Engineer: The target is a UBC core domain-containing protein from Cyanophyceae, possibly just one domain of it.

Target sequence: MGAKDQSFFVRIAFSNEPIDTGWMEPGIVRWGTGSTDTYLVKFIPPTTHTINCDEVGSLTVPLPAMVFVGKGLKYWVWAIQEQEFTPQAPAFHVPLPNVYSSGQVCWGVNEPPAANGLSINHTWNLFISSIFTNHLTISKSQKYRKDIRQQLLKLHKRCRRATYPVSDLVPIGNQKSVAMLVQEILDEPIA

Starting minibinder, 64 residues: HKLTAAERRQIDEQIDQLMYQLDALEQEVAESGREPSPAQAERIAQLFQQIFALFRILSEDDAQ

In silico complex, binder last:
Amino acid sequence: MGAKDQSFFVRIAFSNEPIDTGWMEPGIVRWGTGSTDTYLVKFIPPTTHTINCDEVGSLTVPLPAMVFVGKGLKYWVWAIQEQEFTPQAPAFHVPLPNVYSSGQVCWGVNEPPAANGLSINHTWNLFISSIFTNHLTISKSQKYRKDIRQQLLKLHKRCRRATYPVSDLVPIGNQKSVAMLVQEILDEPIA
Amino acid sequence: HKLTAAERRQIDEQIDQLMYQLDALEQEVAESGREPSPAQAERIAQLFQQIFALFRILSEDDAQ
């Protein structure tokens, strides 16, 4: 990159050119840019999923509606009791292993791409198709507080068409809404 | 050793029988209106352990 190239980059940085997301994948309900990171919010409707659980194999289970958030290389997922997205929905812990109590996804040794409109669906698929382990299984079901995999096994045996028992979801903190959690993510300093 | 179709059906039937016992025990607890006794909690845990073990056998067979 020569001096002309550096001048070109500086000129772009101070431009008032319009932002264009391009074609967006279905389910994106919010998008924006911070100082260094793009962030997106993707809604996943309640439906049946086939998931892979270490030691037990492939399970076909209903899951609740979920909200998947990406900002830079970090991702979060929460459950909601509603069938359709609303930012005011109270948030719940997802009934899946491998997600921290904050909602942040534990990727283990996987490295997700940076969040953007082209990558968010791939990253969701990376998450939902990952091997769910005995990691972070506690306090994600009111009935099966010690291990969410117990609820998943029961749902697998009942019927793939059953809906997730949303009353069994465990609330996030003091019943924070999706909007509040997303705003907390947007307010965090860049690490 | 790969399991035969008949062996897999027998394992599936065992899982279904254990799930039935688990459902019956959990219904008994729910009807009592109380937390499970230590004996009930231990039996529930044992049933889940057996169910996990049978799923593991099927999962290992699928990997072959």

What is the site like?

Analyst: It joins a lysine-rich target helix, carrying Q150, L153, K154 and K157, to a strand around V56, with Y144 on a nearby loop. The binder's first helix supplies acidic side chains, and its second supplies F48, F52 and F55. Every structure and outcome here is computed, and nothing is measured.

Engineer: With that as the baseline, what do F48L and S59D do?

Analyst: The design is strongly disfavored by the calculation. In the baseline, F48 rests against target Y144, Q150 and K154, and S59 against target V56. The variant has no reliable placement, so losing the ring and adding a charge both remain suspects.

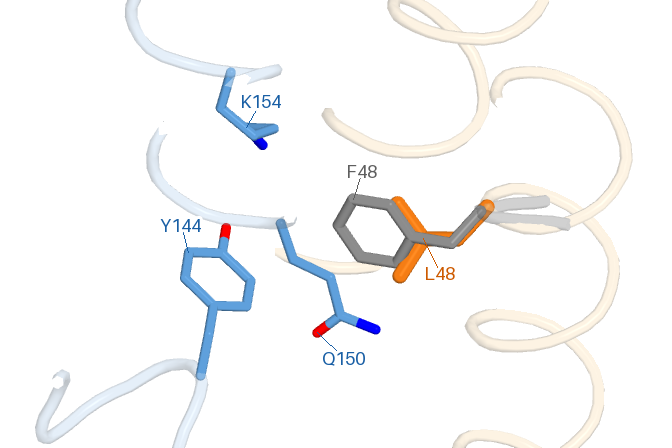
F48L overlaid on the earlier pose near target Y144, Q150 and K154, with the old side chain gray, the new orange and target residues blue. Here and below, any dashes link polar atoms that lie close in one sampled model; the text goes by what most predictions agree on, which may be fewer bonds.

Engineer: And F48W with F55H?

Analyst: The calculation favors this pair, which becomes the baseline. W48 keeps the same partners with a larger ring. H55 trades target K157 for L59 and hydrogen-bonds to the target's S58 backbone, which a phenylalanine side chain cannot do. Binder D12 also gains a salt bridge to target K157. Either edit could be responsible.

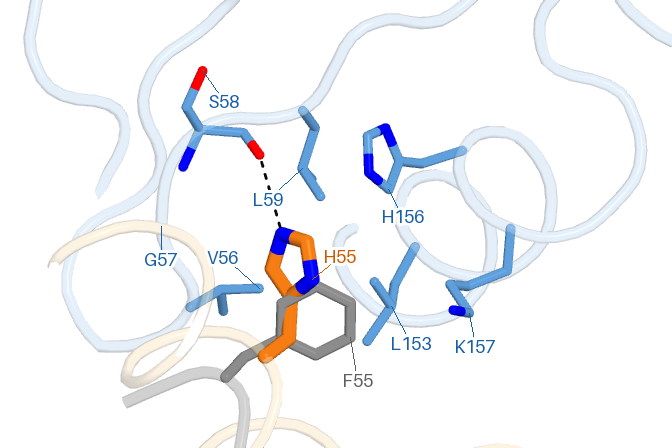
F55H among target V56, S58, L59, L153 and H156.

Engineer: What about W48Y and F52M?

Analyst: They are heavily disfavored. On the target, Y48 keeps Q150 but loses Y144 and K154, while M52 keeps V56 but loses R149, Q150 and L153. The smaller side chains probably cover too little of the helix.

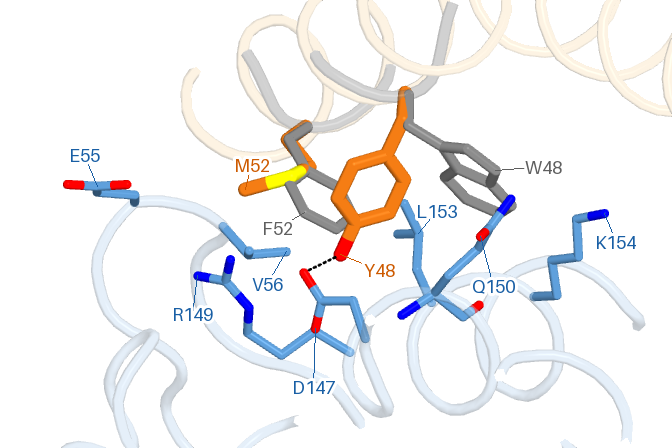
F52M and W48Y beside target V56, R149, Q150, L153 and K154.

Engineer: How do E26V and I51A fare?

Analyst: This design is favored, and both edits carry forward. On the first helix, E26 only grazes target K143 and Y144, and valine has no lasting partner. On the second, alanine retains little of I51's contact with target L153. Binder D12 adds a backbone hydrogen bond with target K157, but the contacts don't clearly explain the gain.

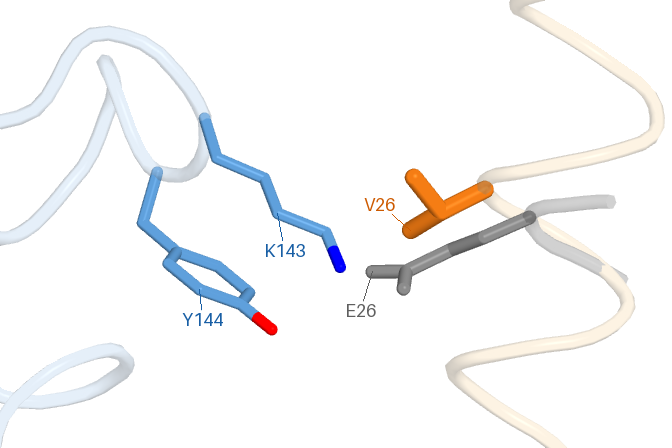
E26V near target K143 and Y144.

Engineer: What happens with I15V and A30E?

Analyst: The calculation is indifferent, so the baseline stays. Valine meets target K157 just as isoleucine does, and binder position 30 makes no consistent contact with either side chain.

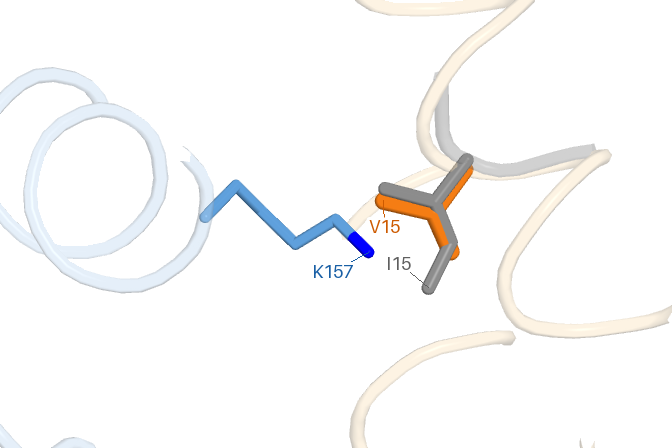
I15V beside target K157.

Engineer: And I15V paired with V26E?

Analyst: That combination is favored and becomes the baseline. V15 still lies against target K157, while the restored glutamate brushes target Y144 and K154. Its charge may suit this basic patch, though such faint contacts explain little, and an earlier favored design removes that same glutamate.

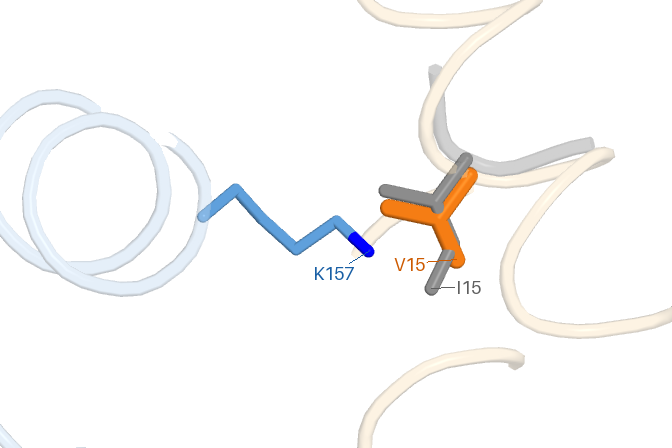
I15V shown with target K157.

Engineer: What comes of A51G and R56K?

Analyst: They come out about even and are not kept. Glycine, like alanine, hardly reaches target L153. K56 preserves arginine's contacts with target E55 and V56, including a hydrogen bond between backbones that needs no particular side chain.

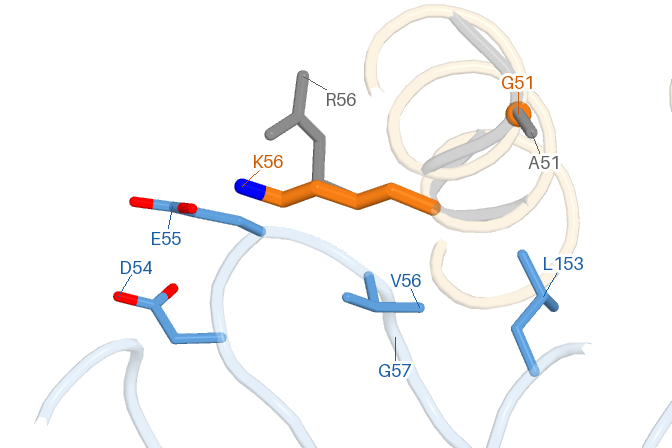
R56K and A51G near target E55, V56 and L153.

Engineer: How about E26N and F52I?

Analyst: Neither favored nor disfavored, they leave the baseline unchanged. Of F52's target partners, isoleucine retains only V56. The pose shifts, and N26 meets target K143 and Y144 and hydrogen-bonds to Q150, while binder H55 loses its bond to the strand. Gains and losses may cancel.

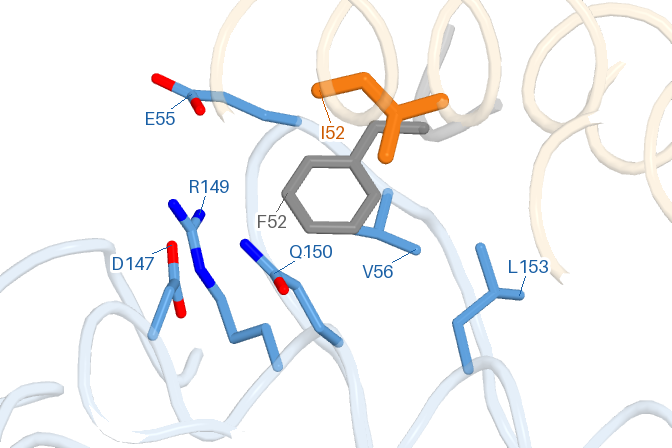
F52I among target V56, R149, Q150 and L153.

Engineer: Suppose W48F and H55F restore the phenylalanines?

Analyst: The calculation disfavors that. F48 still reaches target Y144 and Q150 and adds K154, and F55 keeps histidine's hydrophobic neighbors. However, the hydrogen bond to target S58 disappears, as does binder M19's contact with target L153. The missing bond is a plausible cause, though the edits are not separated.

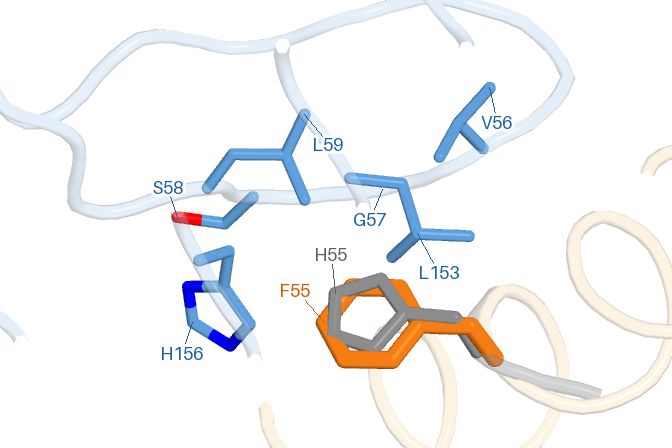
H55F among target V56, G57, S58, L59 and H156.

Engineer: What do R56N and S59K give?

Analyst: A disfavored design. N56 keeps arginine's contacts, but K59 exchanges serine's hydrogen bond to the target's S58 backbone for one to target N52. Binder H55 also loses target V56, S58 and L59. The long lysine may unsettle a close fit along the strand.

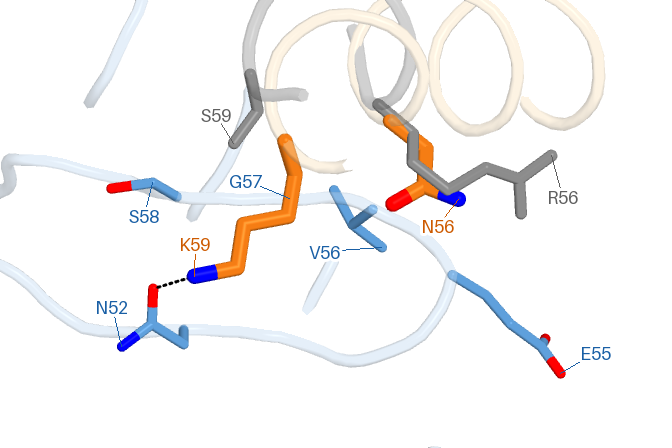
R56N and S59K near target N52, E55, V56, G57 and S58.

Engineer: And M19Y with W48D?

Analyst: These are strongly disfavored, and no dependable pose emerges. In the baseline, M19 lies against target L153 and K154, and W48 against target Y144 and Q150. A rigid tyrosine might crowd the first spot, while a small, charged aspartate would offer little surface at the second.

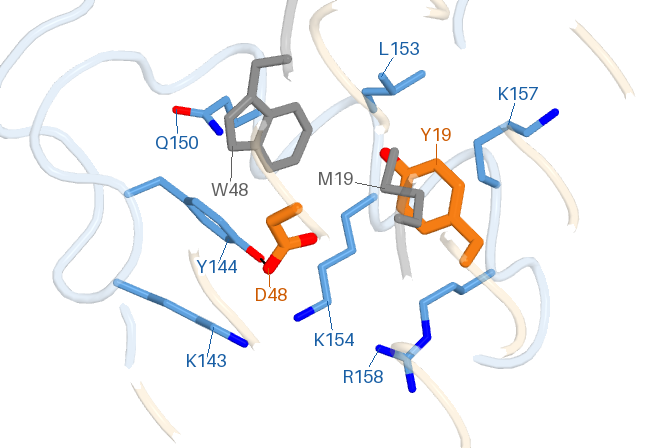
M19Y and W48D overlaid on the earlier pose near target Y144, Q150, L153 and K154.

Engineer: What about D23E and F52M?

Analyst: The pair is disfavored by the calculation. D23 forms salt bridges with target K154 and R158, whereas the longer glutamate pairs with K143 and K154. M52 touches target E55 and V56 but again gives up the helix. Both designs with this methionine fall behind, suggesting that a ring spans the site better.

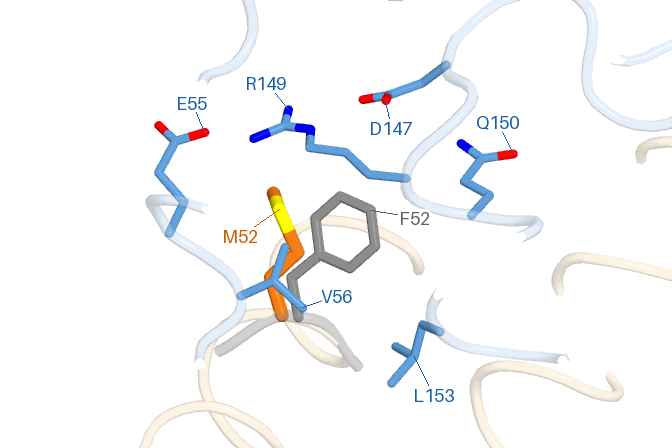
F52M beside target E55, V56, R149, Q150 and L153.

Engineer: How do D12S and E26D compare?

Analyst: They roughly tie with the baseline, which stays. S12 replaces the salt bridge to target K157 with a hydrogen bond, perhaps enough with binder D16 still pairing there. D26, like glutamate, only skims the surface around target Y144.

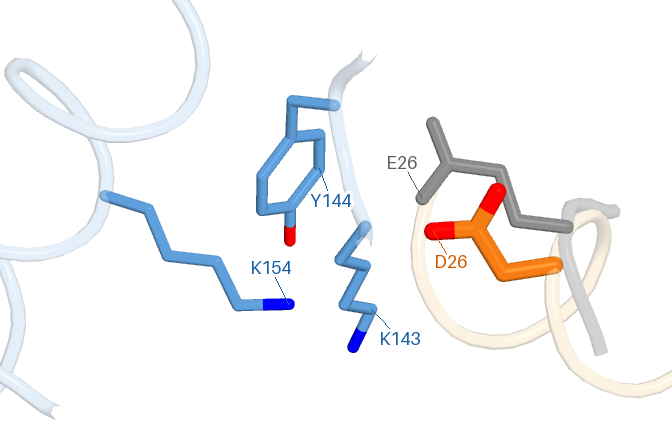
E26D near target K143, Y144 and K154.

Engineer: And E26Q with S59T?

Analyst: This design is disfavored. Q26 stays peripheral but lacks the charge. T59 touches target G57 and S58 without serine's hydrogen bond to the backbone, so its extra methyl may misalign the hydroxyl. Either edit could contribute.

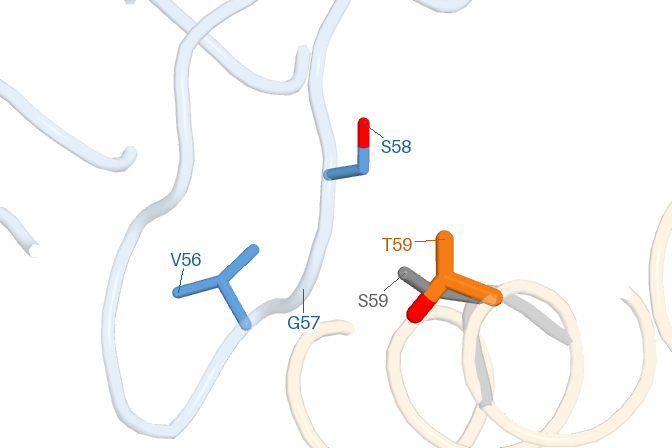
S59T beside target V56, G57 and S58.

Engineer: What follows from D16E and E26Y?

Analyst: The calculation strongly disfavors them and cannot place the binder reliably. Lengthening D16 might disturb its salt bridge to target K157, and tyrosine might be too bulky where E26 skirts target Y144 and K154. Without a pose, both are guesses.

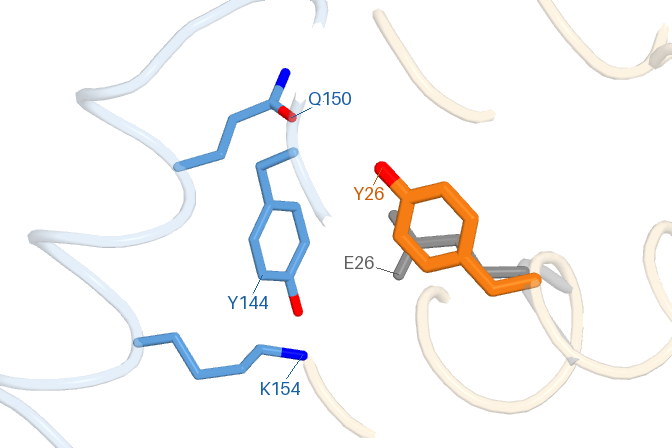
E26Y overlaid on the earlier pose near target Y144, Q150 and K154.

Engineer: How about D12E and R56Y?

Analyst: There is no real preference, so the baseline holds. E12 loses the salt bridge to target K157, while binder E26 gains one to target K154, possibly compensating. Y56 keeps arginine's contacts with target E55 and V56, backbone bond included.

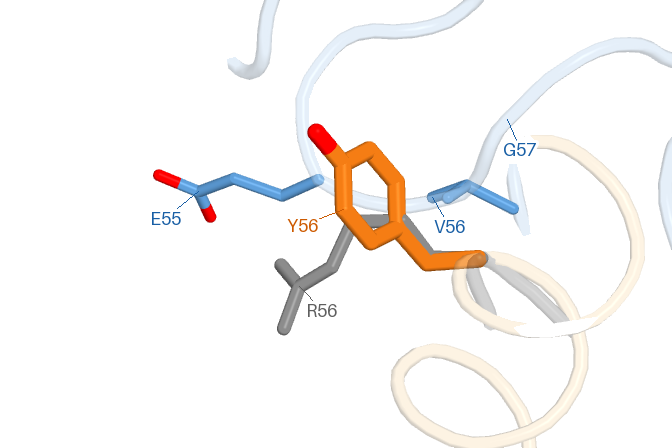
R56Y beside target E55, V56 and G57.

Engineer: Which design comes out best overall?

Analyst: The one carrying I15V, F48W, I51A and F55H. It is strongly favored over the start, and its interface is predicted with confidence.

Final sequence: HKLTAAERRQIDEQVDQLMYQLDALEQEVAESGREPSPAQAERIAQLWQQAFALHRILSEDDAQ

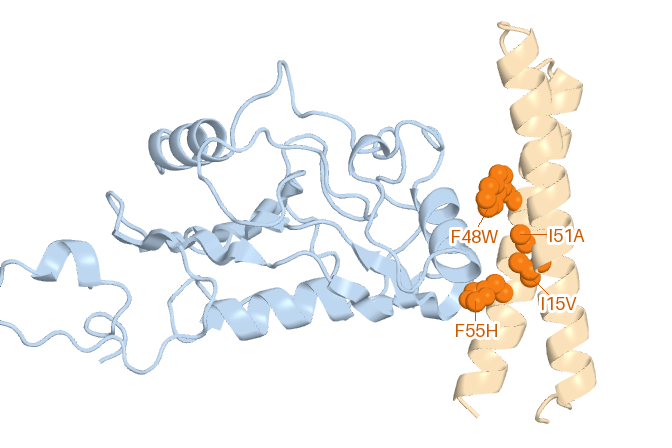
The final complex, with the target pale blue, the binder pale orange and side chains that differ from the start as orange spheres.

Engineer: So what does this target want from a binder?

Analyst: Edits come in pairs, so single-position preferences are inferences. On the binder's second helix, the predictions favor a large aromatic, W48, against target Y144 and Q150, and F52 spanning the target's strand and helix. They also favor binder H55 and a small S59, both hydrogen-bonded to the target's S58 backbone.

On the first helix, they favor hydrophobic V15 and M19 against the target helix, acidic D12 and D16 facing target K157, and D23 facing target K154 and R158. Binder positions 12, 51 and 56 appear tolerant.

The predictions argue against leucine or aspartate at binder position 48, methionine at 52, bulkier residues at 59 and phenylalanine at 55. Tyrosine at 19 or 26 also warrants caution, since each appears only in a strongly disfavored design.